Biochemist: The target is a DUF6933 domain-containing protein from Pseudomonadota: MFYLHCSKQLLDRVSLGANKPAGKGDNILGNWYAKAIFSKPQVALFVNERTLLPVLMPLAPASNLVERFPQYLFKILLSQGVSESFMQQELDHLDKVIYCKSTNRSIIGILNMFTYHLEGYQSMHYADNCFSLSMMMADTPCGPLYKSTITPGNALREFALSGQIH

The starting binder is: DIKEDIKKFLKFVKKDIKEIIKFLKKKLKKEIKKIKKGGMSAEEIKEILEDLEEFLIFYLRFLKIIFKRFLKKQFKKAQ

The two are predicted to dock like this:
């Protein structure tokens, strides 16, 4: 079970605006933030609260967005080189979602930064699929990480090694 | 059209560099205030500068990757 902090436009699509108070799930990576991006095709961008790890995936159909999320997350985790044990533990806790409003301004700022990067990459035709775009975003230096790991990919790998490898 | 692709690339890079400069200015301004209040040792100042330097090195590496991808796309179009 995990908490997903959604933009208003995304909440309207995944839960008809329904949401609950913020909380903490039992998934290892902790809370996720997401927004809809109305490009062509439309996509959803997820960002992990702890590592800033981005996951981009097709928005449509929104009714099963969160049911589809684990497979896109799996591909990103695998490519970042974390252990199979870590991946399985995280994915096992993504079976149930609780939708919340977005509350962390720093994470919202990261979502907005990745959105303008995505718009740039799409206009320049740098990549043609969500996986490749997610990998480019995971290697992006992020201001909030400047004292530690600098990029979300590094933050993920460091977190996975910090004694939660089981 | 190479001219149009160059314009898009330069616009993206210019905006991105502007945001990095803004981040650096804000961070340096905060650290200067701490120094004036006497709240930082020489070692703490050195660590902040090393962190910012490393961040800049990663940022230059990121720009290099973006530029190489741009060039690769242009060469494919020319063939």
């Amino acid at each position: 079970m995990f908490y997903l902090h959604c933009s208003k436009q995304l909440l309207d699509r995944v839960s008809l605006g329904a949401n609950k108070p913020a909380g903490k799930g039992d998934n290892i990576l902790g809370n996720w933030y997401a927004k809809a991006i109305f490009s062509k095709p439309q996509v959803a961008l997820f960002v992990n609260e702890r590592t800033l790890l981005p996951v981009l995936m097709p928005l449509a159909p929104a009714s099963n967005l969160v049911e589809r999320f684990p497979q896109y997350l799996f591909k990103i985790l695998l490519s970042q080189g974390v252990s199979e044990s870590f991946m399985q533990q995280e994915l096992d806790h993504l079976d149930k979602v609780i939708y919340c409003k977005s509350t962390n301004r720093s994470i919202i700022g990261i979502l907005n930064m990745f959105t303008y990067h995505l718009e740039g990459y799409q206009s320049m035709h740098y990549a043609d699929n969500c996986f490749s775009l997610s990998m480019m975003m995971a290697d992006t230096p992020c201001g909030p990480l400047y004292k530690s790991t600098i990029t979300p990919g590094n933050a993920l790998r460091e977190f996975a090694l910090s004694g939660q490898i089981h | 059209d190479i001219k149009e692709d160059i314009k898009k690339f330069l616009k993206f890079v210019k905006k991105d560099i502007k945001e990095i400069i803004k981040f650096l200015k804000k961070k340096l301004k905060k650290e200067i205030k701490k120094i004036k209040k006497g709240g930082m040792s020489a070692e703490e100042i050195k660590e902040i500068l090393e962190d910012l330097e490393e961040f800049l090195i990663f940022y230059l590496r990121f720009l290099k990757i973006i530029f190489k991808r741009f060039l690769k796309k242009q060469f494919k179009k020319a063939q």

Every structure and binding outcome here is computed rather than measured.

What happens to binding on changing the binder's aspartate 51 to glutamate? It rests against the target's Tyr146 and Lys147.

Structural biologist: Predicted binding decreases, and no reliable pose emerges. The charge is unchanged, so the extra length may fit poorly.

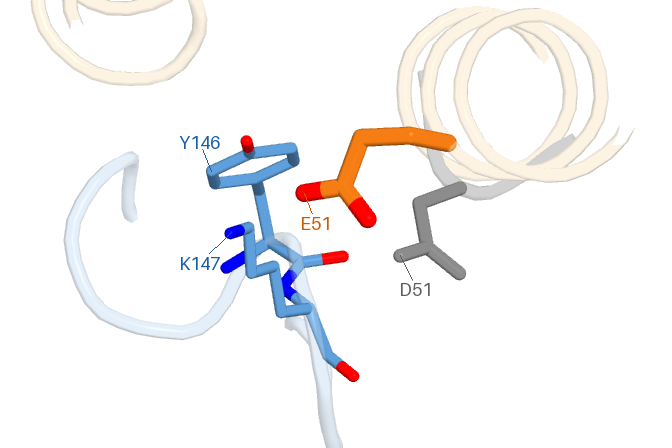
Aspartate 51 (gray) to glutamate (orange), overlaid on the parent pose beside target Tyr146 and Lys147 (blue). Only one of the repeated predictions is pictured each time, with dashes for its possible hydrogen bonds; the text follows the consensus of the predictions, so the two can differ.

Biochemist: Does changing phenylalanine 9 to glutamine and phenylalanine 58 to isoleucine damage the interface? They touch target Met124 and Ile150, respectively.

Structural biologist: No, predicted binding holds. Both replacements keep those partners, suggesting neither ring is essential. The parent sequence stays.

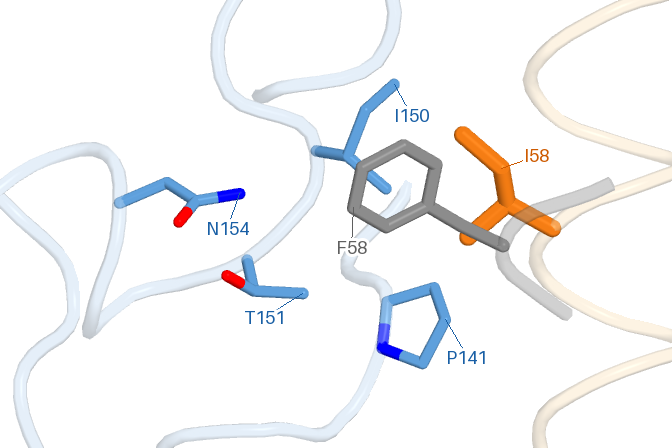
Phenylalanine 58 to isoleucine, near target Pro141, Ile150 and Thr151.

Biochemist: Is leucine 52 to tryptophan, against the target's Tyr146, likely to be harmful?

Structural biologist: Yes, likely harmful. The model cannot place this variant confidently, perhaps because the indole is too bulky.

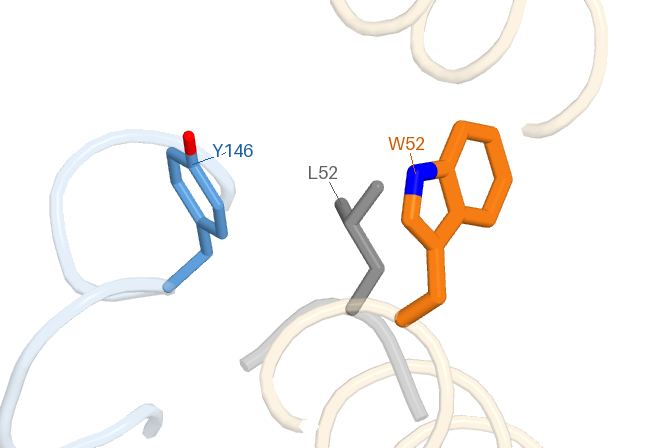
Leucine 52 to tryptophan, overlaid on the parent pose beside target Tyr146.

Biochemist: Could lysine 15 to proline with tyrosine 59 to histidine tighten the hold? The originals contact target Tyr116 and Pro141, respectively.

Structural biologist: No, a looser hold is predicted, with no dependable pose. Proline may disrupt the first helix, and histidine offers less hydrophobic surface, but their effects can't be separated.

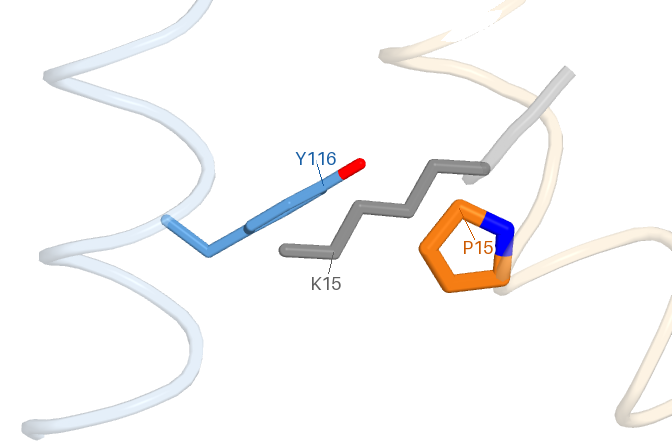
Lysine 15 to proline, beside target Tyr116.

Biochemist: Does phenylalanine 55 to tyrosine improve affinity? The ring lies against the target's Pro141, Cys142, Gly143, Tyr146 and Ile150.

Structural biologist: Yes, predicted affinity improves. Tyrosine keeps those contacts and hydrogen-bonds to the Gly143 backbone, plausibly anchoring a well-seated ring. This becomes the parent sequence.

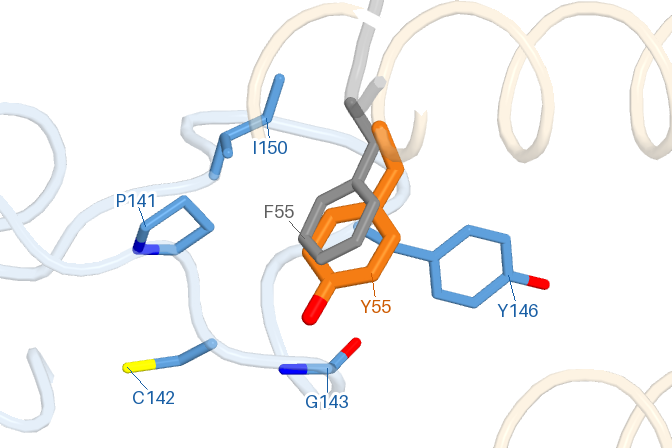
Phenylalanine 55 to tyrosine, among target Pro141, Cys142, Gly143, Tyr146 and Ile150.

Biochemist: Should arginine 69 to isoleucine count as a gain-of-binding variant? The arginine leans on target Tyr126 and Met136.

Structural biologist: No, it loses a great deal of predicted binding and has no trustworthy pose. Short, branched isoleucine probably can't replace arginine's reach and polar tip.

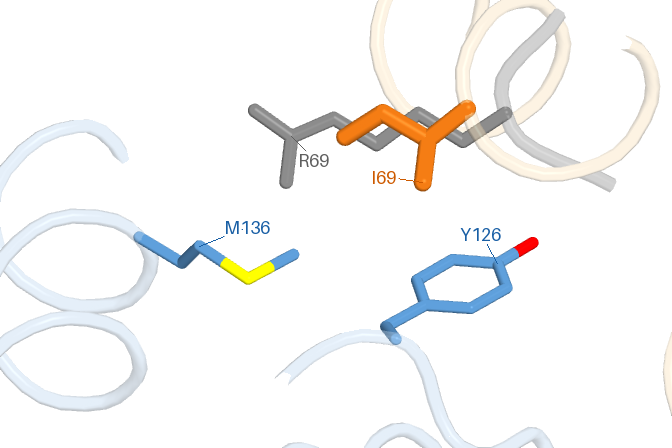
Arginine 69 to isoleucine, near target Tyr126 and Met136.

Biochemist: What happens with lysine 15 to histidine, beside the target's Tyr116?

Structural biologist: Predicted binding increases. Histidine keeps that contact, perhaps pairing ring with ring. Elsewhere, binder Lys8 gains a hydrogen bond to the target's Ser123 backbone, while binder Phe58 leaves Thr151. The edit is carried forward.

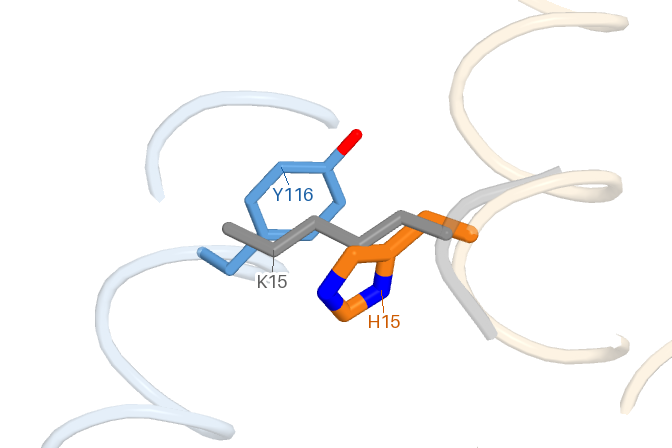
Lysine 15 to histidine, beside target Tyr116.

Biochemist: Does phenylalanine 23 to tyrosine damage the interface? It sits against target Gly143 and Tyr146.

Structural biologist: Yes, predicted binding suffers badly. Tyrosine keeps both contacts and hydrogen-bonds to the Gly143 backbone, though binder Phe62 loses target His117. The contacts don't explain so large a drop, but the hydroxyl might crowd the site binder Tyr55 already uses.

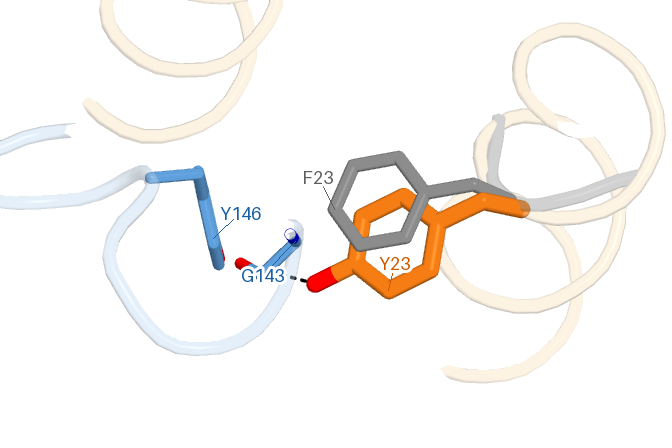
Phenylalanine 23 to tyrosine, beside target Gly143 and Tyr146.

Biochemist: Is isoleucine 48 to leucine likely to be harmful? The isoleucine only grazes target Tyr146.

Structural biologist: No, likely neutral. Leucine meets Tyr146 more fully, but this peripheral contact apparently adds little. The parent sequence keeps isoleucine.

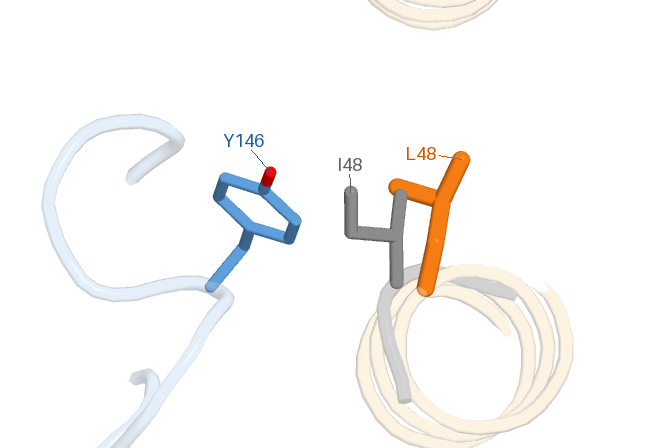
Isoleucine 48 to leucine, beside target Tyr146.

Biochemist: Could isoleucine 66 to lysine with phenylalanine 70 to leucine tighten the hold? Ile66 touches target Tyr121 and Tyr126, and both binder residues make backbone hydrogen bonds with Tyr126.

Structural biologist: Yes, a tighter hold is predicted. Lysine keeps isoleucine's contacts and also reaches target Met136. Leucine loses the backbone bond but nestles against Met124 and Tyr126. Binder Lys27 also gains a hydrogen bond to target Tyr146. Broader packing may explain the gain, though neither edit can be credited alone. Both join the parent sequence.

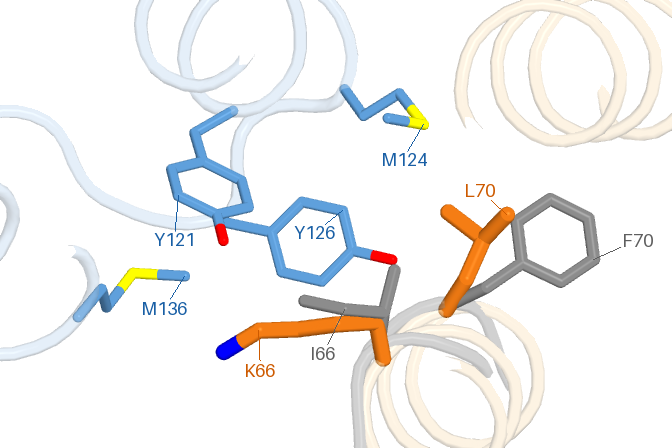
Isoleucine 66 to lysine and phenylalanine 70 to leucine, among target Tyr121, Met124, Tyr126 and Met136.

Biochemist: Does aspartate 1 to glycine with phenylalanine 58 to serine improve affinity? Asp1 has no lasting target contact, while Phe58 now touches the target's Pro141, Ile150 and Thr151.

Structural biologist: No, predicted affinity is steady. Glycine makes no lasting contact either, serine keeps only Pro141, and binder Tyr55 loses its Gly143 bond and Ile150 contact. Why these losses cost so little is unclear. Neither edit is kept.

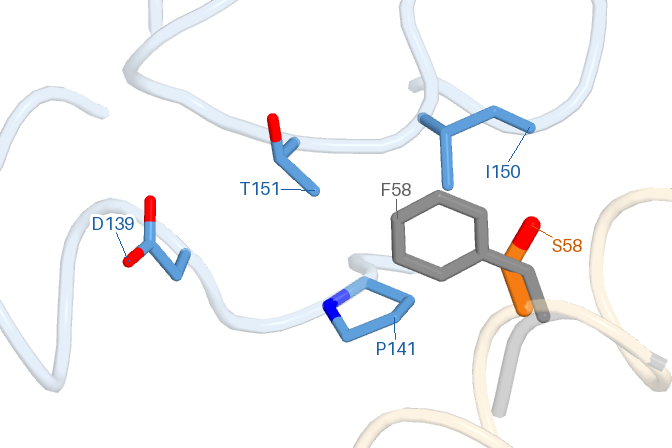
Phenylalanine 58 to serine, near target Pro141, Ile150 and Thr151.

Biochemist: Is glutamate 54 to arginine, against target Ile150, a gain-of-binding variant?

Structural biologist: No, it is predicted to be neutral. Arginine keeps Ile150 and hydrogen-bonds to the target backbone at Tyr146 and Ser148, but binder Phe58 loses Pro141 and Thr151, possibly offsetting that. Glutamate stays.

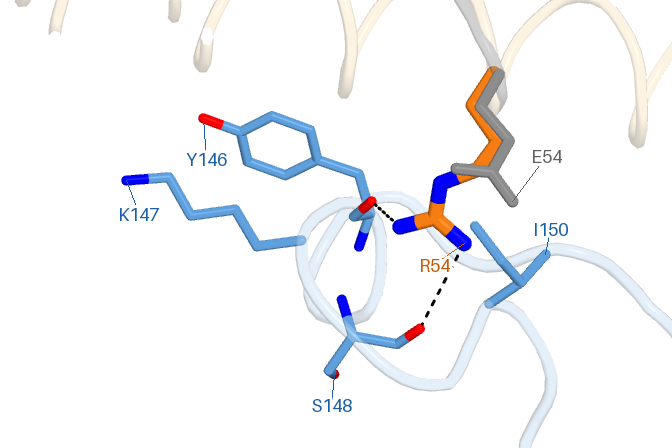
Glutamate 54 to arginine, near target Tyr146, Ser148 and Ile150.

Biochemist: What happens with aspartate 16 to threonine? The aspartate touches and hydrogen-bonds to target His117.

Structural biologist: Predicted binding decreases. Threonine hardly reaches His117, and losing the carboxylate's hydrogen bond is the likely cause.

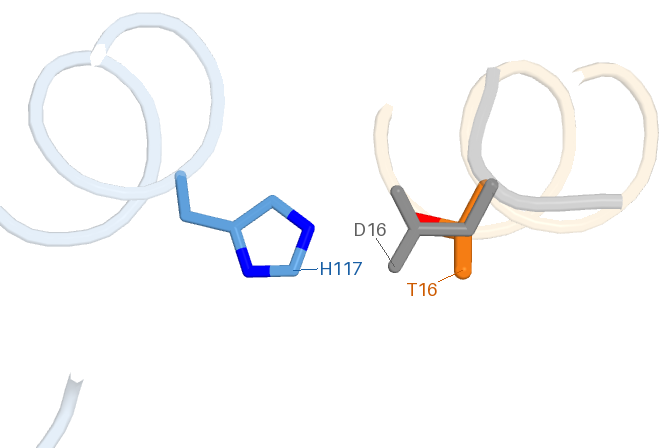
Aspartate 16 to threonine, beside target His117.

Biochemist: Does phenylalanine 12 to tryptophan damage the interface? It currently contacts the target's His117, Tyr121 and Met124.

Structural biologist: Yes, binding likely suffers. Tryptophan spreads over Tyr116, Gly120, Tyr121, Met124 and Tyr126 and hydrogen-bonds to His117. However, binder Lys8 loses target Ser123 and binder Phe9 loses Met124, so the larger ring may displace its neighbors.

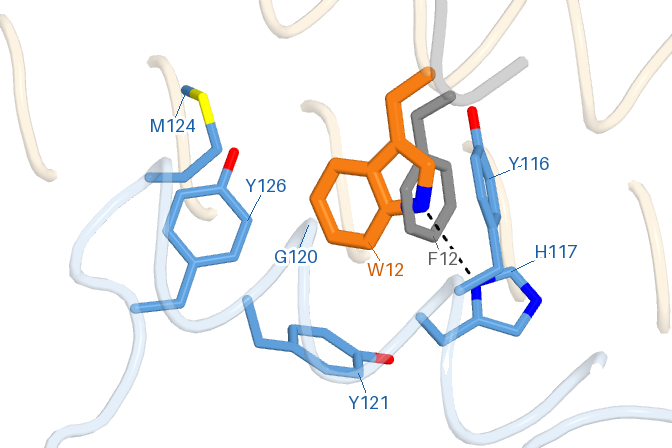
Phenylalanine 12 to tryptophan, among target Tyr116, His117, Gly120, Tyr121, Met124 and Tyr126.

Biochemist: Is phenylalanine 62 to isoleucine likely to be harmful? It touches target His117, Thr140 and Pro141.

Structural biologist: Yes, likely very harmful, leaving no credible pose. Isoleucine probably can't bridge the target's helix and loop as the flat ring does.

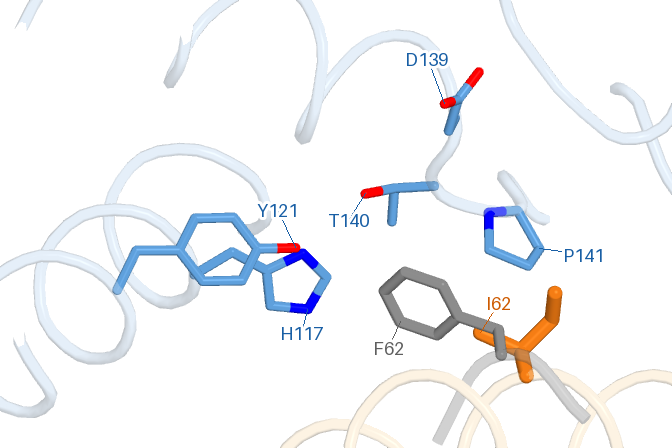
Phenylalanine 62 to isoleucine, near target His117, Thr140 and Pro141.

Biochemist: Which design is best overall?

Structural biologist: The one combining Tyr55, His15, Lys66 and Leu70, confidently modelled and predicted to bind far better than the start: DIKEDIKKFLKFVKHDIKEIIKFLKKKLKKEIKKIKKGGMSAEEIKEILEDLEEYLIFYLRFLKIKFKRLLKKQFKKAQ

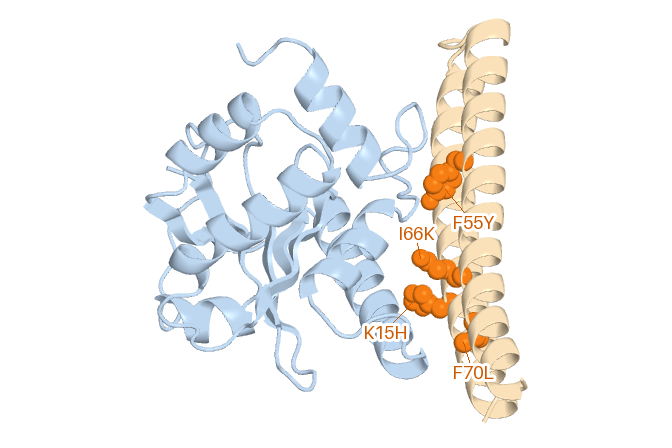
The final complex, with the target pale blue, the binder pale orange and changed side chains as orange spheres.

Biochemist: What does this target want from a binder?

Structural biologist: Along the target's loop from Thr140 to Ile150, the predictions favor aromatic rings: binder Tyr55 bonding to the Gly143 backbone, with phenylalanines at 23 and 62. Modestly sized Asp51 and Leu52 suit target Tyr146.

Against the target helix bearing Tyr116, His117 and Met124, they favor binder Phe12, His15 and a hydrogen-bonding Asp16. Around target Tyr126, they favor long Arg69 and the pairing of Lys66 with Leu70. Binder positions 9, 48, 54 and 58 appear more forgiving.

They disfavor extra bulk at 12, 51 and 52, a hydroxyl at 23, shorter branched replacements at 62 and 69, threonine at 16, and probably proline within a helix. An added hydrogen bond seems to help only when the surrounding fit survives.